# Pairing a minibinder strand with a DUF192 protein

A lone tryptophan sat among the strands of this site, with two arginines and a histidine for company, and loops and a short helical stretch nearby. The target was a DUF192 domain-containing protein from a Geminicoccaceae bacterium, and the binder was a 93-residue minibinder. Every structure and binding effect described here was computed, not measured.

Target sequence: MLILALGLAGGPPAPAPLARESFSTSELWIGTSSTRHRFVVEMADTPARRSQGLMFRESMPIDRGMLFDFGRIQDVAMWMRNTLIPLDMLFINADGTIHHIIVAAEPQTDTTRSSNGKVAAVLELNGHVSELLGISVGDTVYHAMFGNELVHPPGAAAGN

Starting binder: MEIVEEMDFPTHKAELKVTVDGDIVQIVLNILDVGDPGDEDEPKLIAILESETGKEAAKKLLKRLEGFMIETLGDAEKIEKVLERVFEFLKEN

This is the structural model for those sequences.
Amino acid sequence: MLILALGLAGGPPAPAPLARESFSTSELWIGTSSTRHRFVVEMADTPARRSQGLMFRESMPIDRGMLFDFGRIQDVAMWMRNTLIPLDMLFINADGTIHHIIVAAEPQTDTTRSSNGKVAAVLELNGHVSELLGISVGDTVYHAMFGNELVHPPGAAAGN
Amino acid sequence: MEIVEEMDFPTHKAELKVTVDGDIVQIVLNILDVGDPGDEDEPKLIAILESETGKEAAKKLLKRLEGFMIETLGDAEKIEKVLERVFEFLKEN
């Protein structure tokens, strides 16, 4: 099955936000062997939200992103149609481990980028953030959707 | 124990905070686009980074952040001097 962030390349200036989805946010952490990194992500957890994705965003802070929750394990293909900033695409197994990473997908391209196997989620971050932070295949995304959410001491979000 | 380094650039402000609590190092980097003088636009948050590391990994991460800051903000000499102070702080703590 193919799931794409849809939109019109080269369309009119983003003056048509009228049908834009609203996104809830949630905290996640990505852990490497030696570091942990905090993100606040928008949730793409309905077909309409997944279709909109990060289209038309002109920028976002490096700790922001979008977590695509597909509701089941499947093969996924992503594209950059109407996407104005480069994105890292992290393809995530049901247990939160990173299955595959595409670094800095080129803006405004219709080339599909495959998960290379079945995955439960995709996390989109600013391009090159995975390299900046040393995030690699096999590292773990900690989020409630994977049943592995971290409980942090005071100074982090409240635990469960 | 913490060190806070505030940095001003022509169109940006940055703050690097490094906190040592036992074996855990917290690194927080904030970068704001404050625009040209006289612009009416409000400052725009460009980057927040919040990371936890062990002491050895902190040095490696900070070297990567140094490169990122130089590419984003310019003024490599100012940034390098800030990181020298942060590395000295880590040695002492």
């Amino acid at each position: 099955m193919l799931i794409l962030a849809l939109g019109l390349a080269g369309g009119p200036p983003a003056p048509a936000p009228l049908a834009r989805e609203s996104f809830s946010t949630s905290e996640l952490w990505i852990g490497t062997s030696s570091t942990r990194h905090r993100f606040v992500v928008e949730m793409a957890d309905t077909p309409a939200r997944r279709s909109q994705g990060l289209m038309f965003r002109e920028s976002m802070p490096i700790d922001r992103g979008m977590l695509f929750d597909f509701g089941r394990i499947q093969d996924v293909a992503m594209w950059m149609r109407n996407t104005l900033i480069p994105l890292d695409m992290l393809f995530i197994n049901a247990d939160g481990t990173i299955h595959h990473i595409i670094v800095a997908a080129e803006p405004q391209t219709d080339t599909t980028r495959s998960s290379n196997g079945k995955v439960a989620a995709v996390l989109e971050l600013n391009g090159h953030v995975s390299e900046l932070l040393g995030i690699s295949v096999g590292d773990t995304v900690y989020h409630a959707m994977f049943g592995n959410e971290l409980v942090h001491p005071p100074g982090a979000a409240a635990g469960n | 124990m913490e060190i806070v380094e505030e940095m001003d650039f022509p169109t940006h402000k940055a703050e690097l905070k490094v906190t040592v609590d036992g074996d855990i190092v917290q690194i927080v980097l904030n970068i704001l686009d404050v625009g040209d003088p006289g612009d009416e636009d409000e400052p725009k948050l460009i980057a927040i980074l919040e990371s936890e590391t062990g002491k050895e990994a902190a040095k490696k991460l900070l070297k990567r952040l140094e490169g990122f800051m130089i590419e984003t903000l310019g003024d490599a000499e100012k940034i390098e001097k800030v990181l020298e102070r942060v590395f000295e702080f880590l040695k002492e703590n």

The binder's fourth strand ran along the site, with I46, I48, E50 and E52 hydrogen-bonded, backbone to backbone, to the target's I62, D63, R38 and R36. Its first helix rested against the target's S34, H37, I62 and L132. Each round was compared with the parent sequence, the best design up to that point. Replacements always refer to the binder.

## Round 1: F68->Y

F68->Y was expected to leave binding about as it was. On the first helix, phenylalanine had touched the target's I62 and L132. Tyrosine kept only L132, and the binder's L45 left the target's P61. The added hydroxyl brought no evident benefit, and F68 stayed.

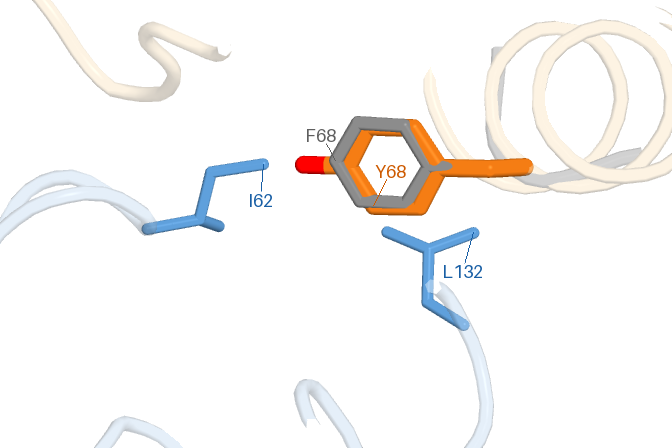
F68->Y beside the target's I62 and L132, with the old side chain gray, the new one orange and target residues blue. Only one of the repeated predictions is pictured each time, with dashes for its possible hydrogen bonds; the description keeps to bonds found in a majority of the models.

## Round 2: E50->W + S51->N

After E50->W + S51->N, the predicted affinity was far lower. E50 had paired with the target's R38, while S51 had hydrogen-bonded to its H37. The variant could not be placed reliably on the target. Larger side chains may have crowded the middle of the strand, but neither replacement could be blamed individually.

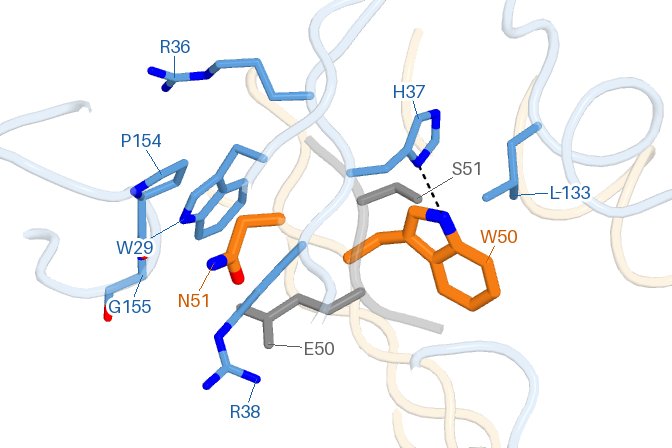
E50->W + S51->N near the target's W29, R36, H37 and R38.

## Round 3: G54->E + F68->Y

With G54->E + F68->Y in place, the binder appeared to match the parent sequence in predicted binding. G54, at the strand's end, had only grazed the target's S34, whereas glutamate lay against it and formed a backbone hydrogen bond. Y68 retained both target neighbors, I62 and L132. Losses of contact at the binder's L45 and L65 may have offset the longer pairing, and the pair was dropped.

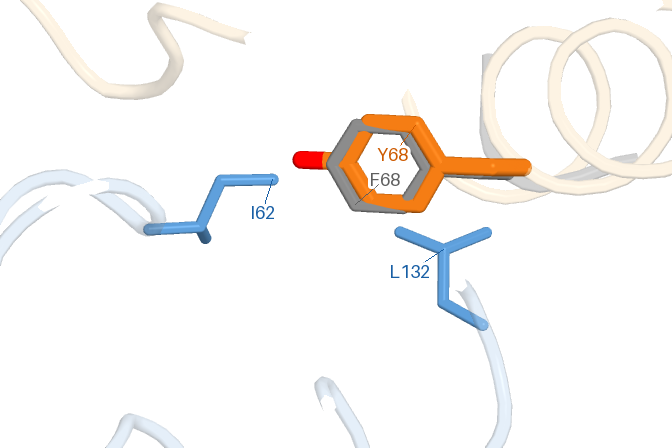
F68->Y with the target's I62 and L132.

## Round 4: E50->S

E50->S was expected to weaken binding. Serine preserved the backbone bond and contact with the target's R38, although the binder's S51 no longer nestled against H37. A long, negative side chain plausibly suited the positive arginine better than a short, neutral one, even without a salt bridge in the model.

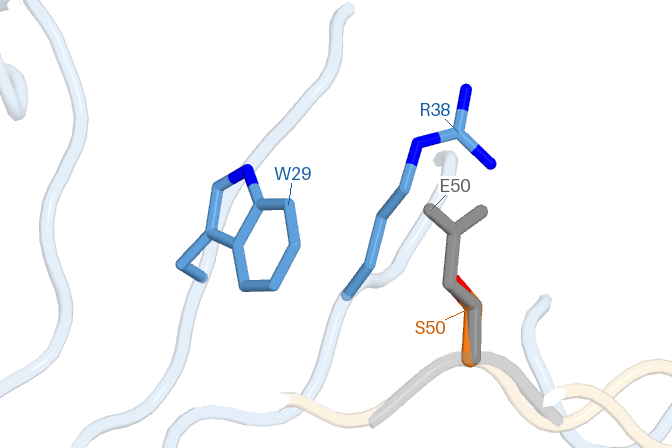
E50->S beside the target's W29 and R38.

## Round 5: L45->F + F68->R

After L45->F + F68->R, the modeled affinity was far lower. L45 had covered the target's P61, and F68 its I62 and L132, but neither new residue held a lasting contact. The binder shifted, losing hydrogen bonds to the target's S59 and R38. Charge on a greasy patch and extra bulk beside the proline were both possible causes.

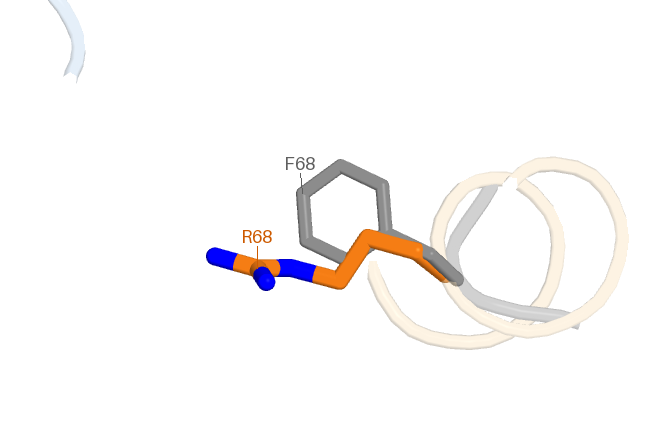
F68->R, with the old binder laid onto the new pose and no target residue close enough to draw.

## Round 6: L49->G

With L49->G in place, the binder was predicted to underperform the parent sequence. Leucine had reached from the strand to the target's I62 and L133. Glycine reached neither, and the hydrogen bond from the binder's K44 to the target's S59 also went. Removing the side chain probably cost both hydrophobic burial and strand rigidity.

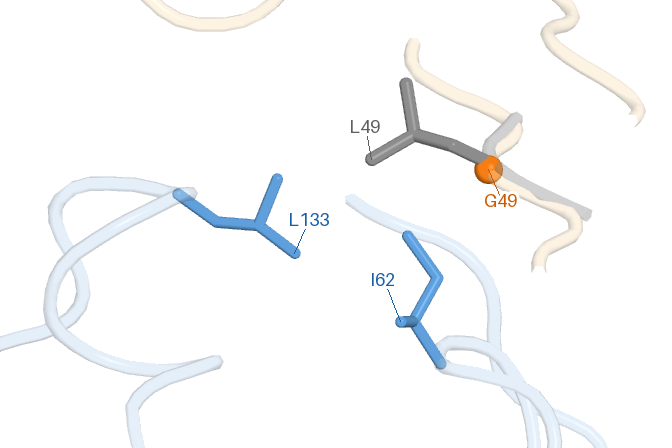
L49->G with the target's I62 and L133.

## Round 7: E52->R

E52->R was expected to leave binding essentially unchanged. Reversing this strand residue's charge removed a salt bridge to the target's R36, yet the backbone bond to R36 and the packing against W29 survived. The salt bridge therefore seemed dispensable. With nothing gained, E52 stayed.

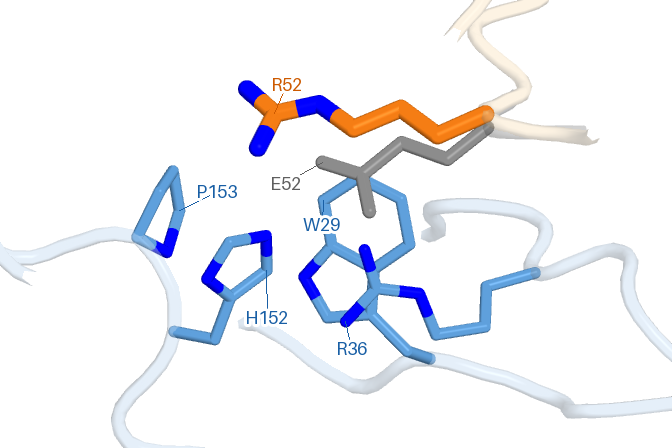
E52->R among the target's W29, R36, H152 and P153.

## Round 8: A47->L

After A47->L, the computed affinity was far lower. Leucine touched the target's I62 just as alanine had, but its strand neighbors suffered: L45 lost the target's P61, and L49 lost I62. The likely reading was a space with room for a methyl group, where a bigger side chain wedged the surfaces apart.

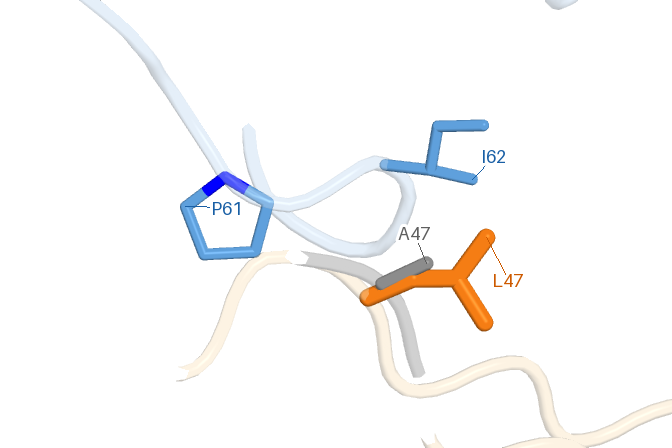
A47->L next to the target's P61 and I62.

## Round 9: T53->V + G54->E

With T53->V + G54->E in place, the binder was predicted to outbind the parent sequence. Valine lay against the target's T35 as threonine had, and E54 again extended the backbone pairing to S34. Elsewhere, the binder's L49 lost the target's L133, and F68 lost I62.

Valine swaps threonine's hydroxyl for a methyl and favors strands, so it may have steadied the extension. G54->E had brought no gain in round 3, which hinted at a role for valine, but neither was tested alone. Both entered the parent sequence.

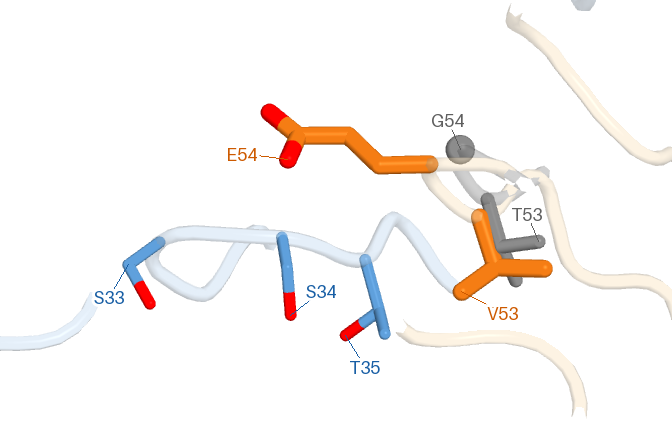
T53->V + G54->E along the target's S33, S34 and T35.

## Round 10: F68->Y

F68->Y was expected to make little difference to binding in this new background. Phenylalanine now touched only the target's L132, and tyrosine added I62. Either aromatic ring seemed adequate for this patch, and F68 was retained.

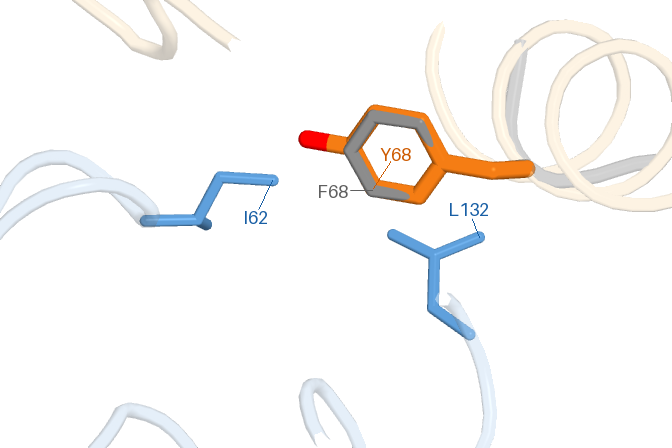
F68->Y against the target's I62 and L132.

## Round 11: E52->L + E54->A

After E52->L + E54->A, the predicted affinity was lower. In the parent sequence, E52 reached the target's P154 and G155 and hydrogen-bonded to the glycine's backbone. Leucine gave up that loop, keeping W29 and the R36 pairing, while A54 preserved the contacts with S34. The lost loop contact was a plausible cause, although removing either negative charge could also have mattered.

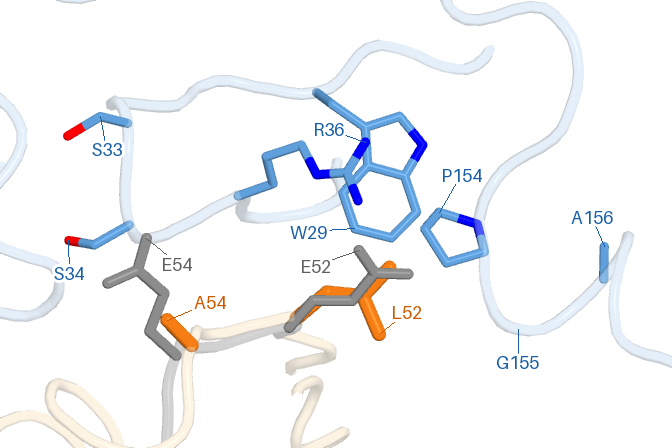
E52->L + E54->A near the target's W29, S34, R36, P154 and G155.

## Round 12: I48->D

With I48->D in place, the binder appeared to outbind the parent sequence in the predictions. Aspartate kept this strand position's backbone hydrogen bond to the target's D63, but put two negative charges close together, normally a penalty. Meanwhile, the binder's L49 gained contact with D63, and F68 regained the target's I62. A subtle reseating may have helped, though the contacts did not clearly explain the gain. D48 was carried forward.

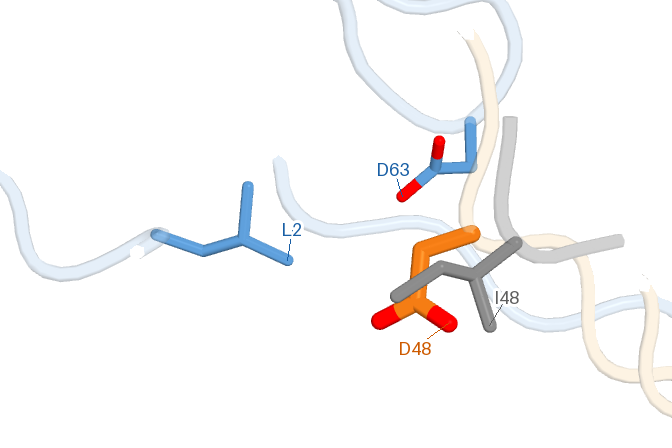
I48->D with the target's L2 and D63.

## Round 13: K44->E + S51->R

K44->E + S51->R was expected to weaken binding severely. K44 and S51 had hydrogen-bonded to the target's S59 and H37, respectively, and the variant had no dependable bound arrangement. Glutamate might have been repelled by the target's nearby E58, or arginine might have been too large beside H37. As in round 2, enlarging S51 accompanied a large drop, but it was never changed alone.

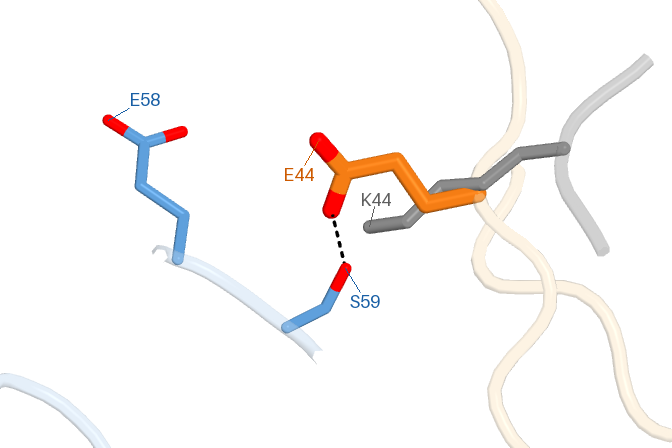
K44->E near the target's E58 and S59.

## Round 14: I46->Q + L49->F

After I46->Q + L49->F, the modeled affinity was lower. Glutamine preserved the backbone bond to the target's I62, while phenylalanine traded leucine's contacts with I62 and D63 for L133. Contacts with the target's S59, P61 and P154 also disappeared. The ring may have displaced the strand, or losing strand-favoring isoleucine may have loosened it.

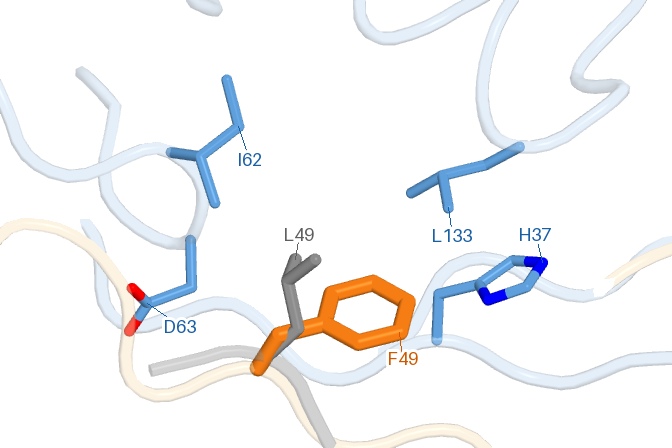
L49->F among the target's H37, I62, D63 and L133.

## Round 15: E52->Y

With E52->Y in place, the binder was predicted to roughly match the parent sequence. Tyrosine lost the hydrogen bond to the target's G155 but lay against W29, P154 and G155 and kept the R36 pairing. Ring packing perhaps made up for the missing bond. E52 stayed.

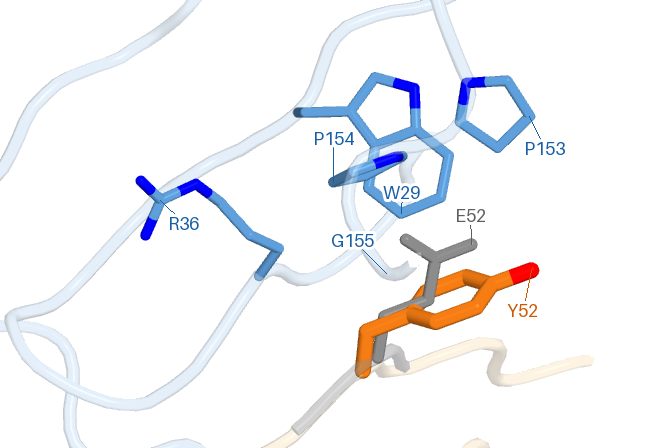
E52->Y with the target's W29, R36, P153, P154 and G155.

## What this target wants

The best design came from round 12 and carried I48->D + T53->V + G54->E. Its interface was modeled with confidence, and its predicted binding was far better than that of the start.

Final binder: MEIVEEMDFPTHKAELKVTVDGDIVQIVLNILDVGDPGDEDEPKLIADLESEVEKEAAKKLLKRLEGFMIETLGDAEKIEKVLERVFEFLKEN

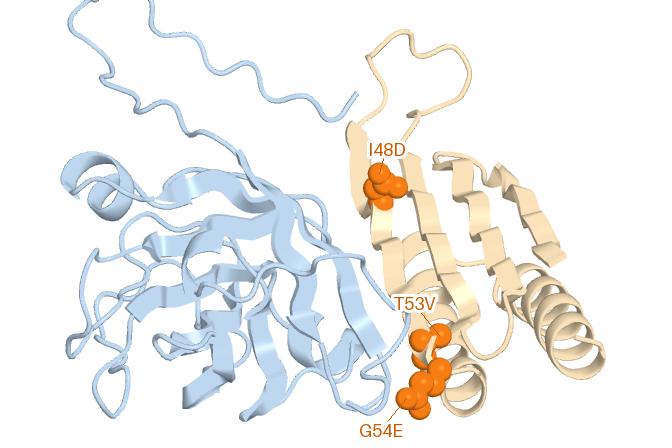
The final complex, with the target pale blue, the binder pale orange and side chains that differ from the start as orange spheres.

The predictions favored a long strand whose backbone bonded to the target's I62, D63, R38, R36 and S34 through binder positions 46, 48, 50, 52 and 54. Along it, they preferred a small alanine at 47 and leucine at 49 against the target's I62, glutamate at 50 beside R38, and valine with glutamate at 53 and 54. Aspartate beat isoleucine at 48 despite the neighboring charge.

Binder position 52 accepted long or aromatic side chains against the target's W29, and position 68 accepted either phenylalanine or tyrosine against L132.

The clearest things to avoid were bulk at 47, glycine at 49 and serine at 50. On the less certain evidence of paired replacements, the predictions also favored keeping K44, L45, I46 and a small S51, and avoiding a ring at 49 or a charge at 68.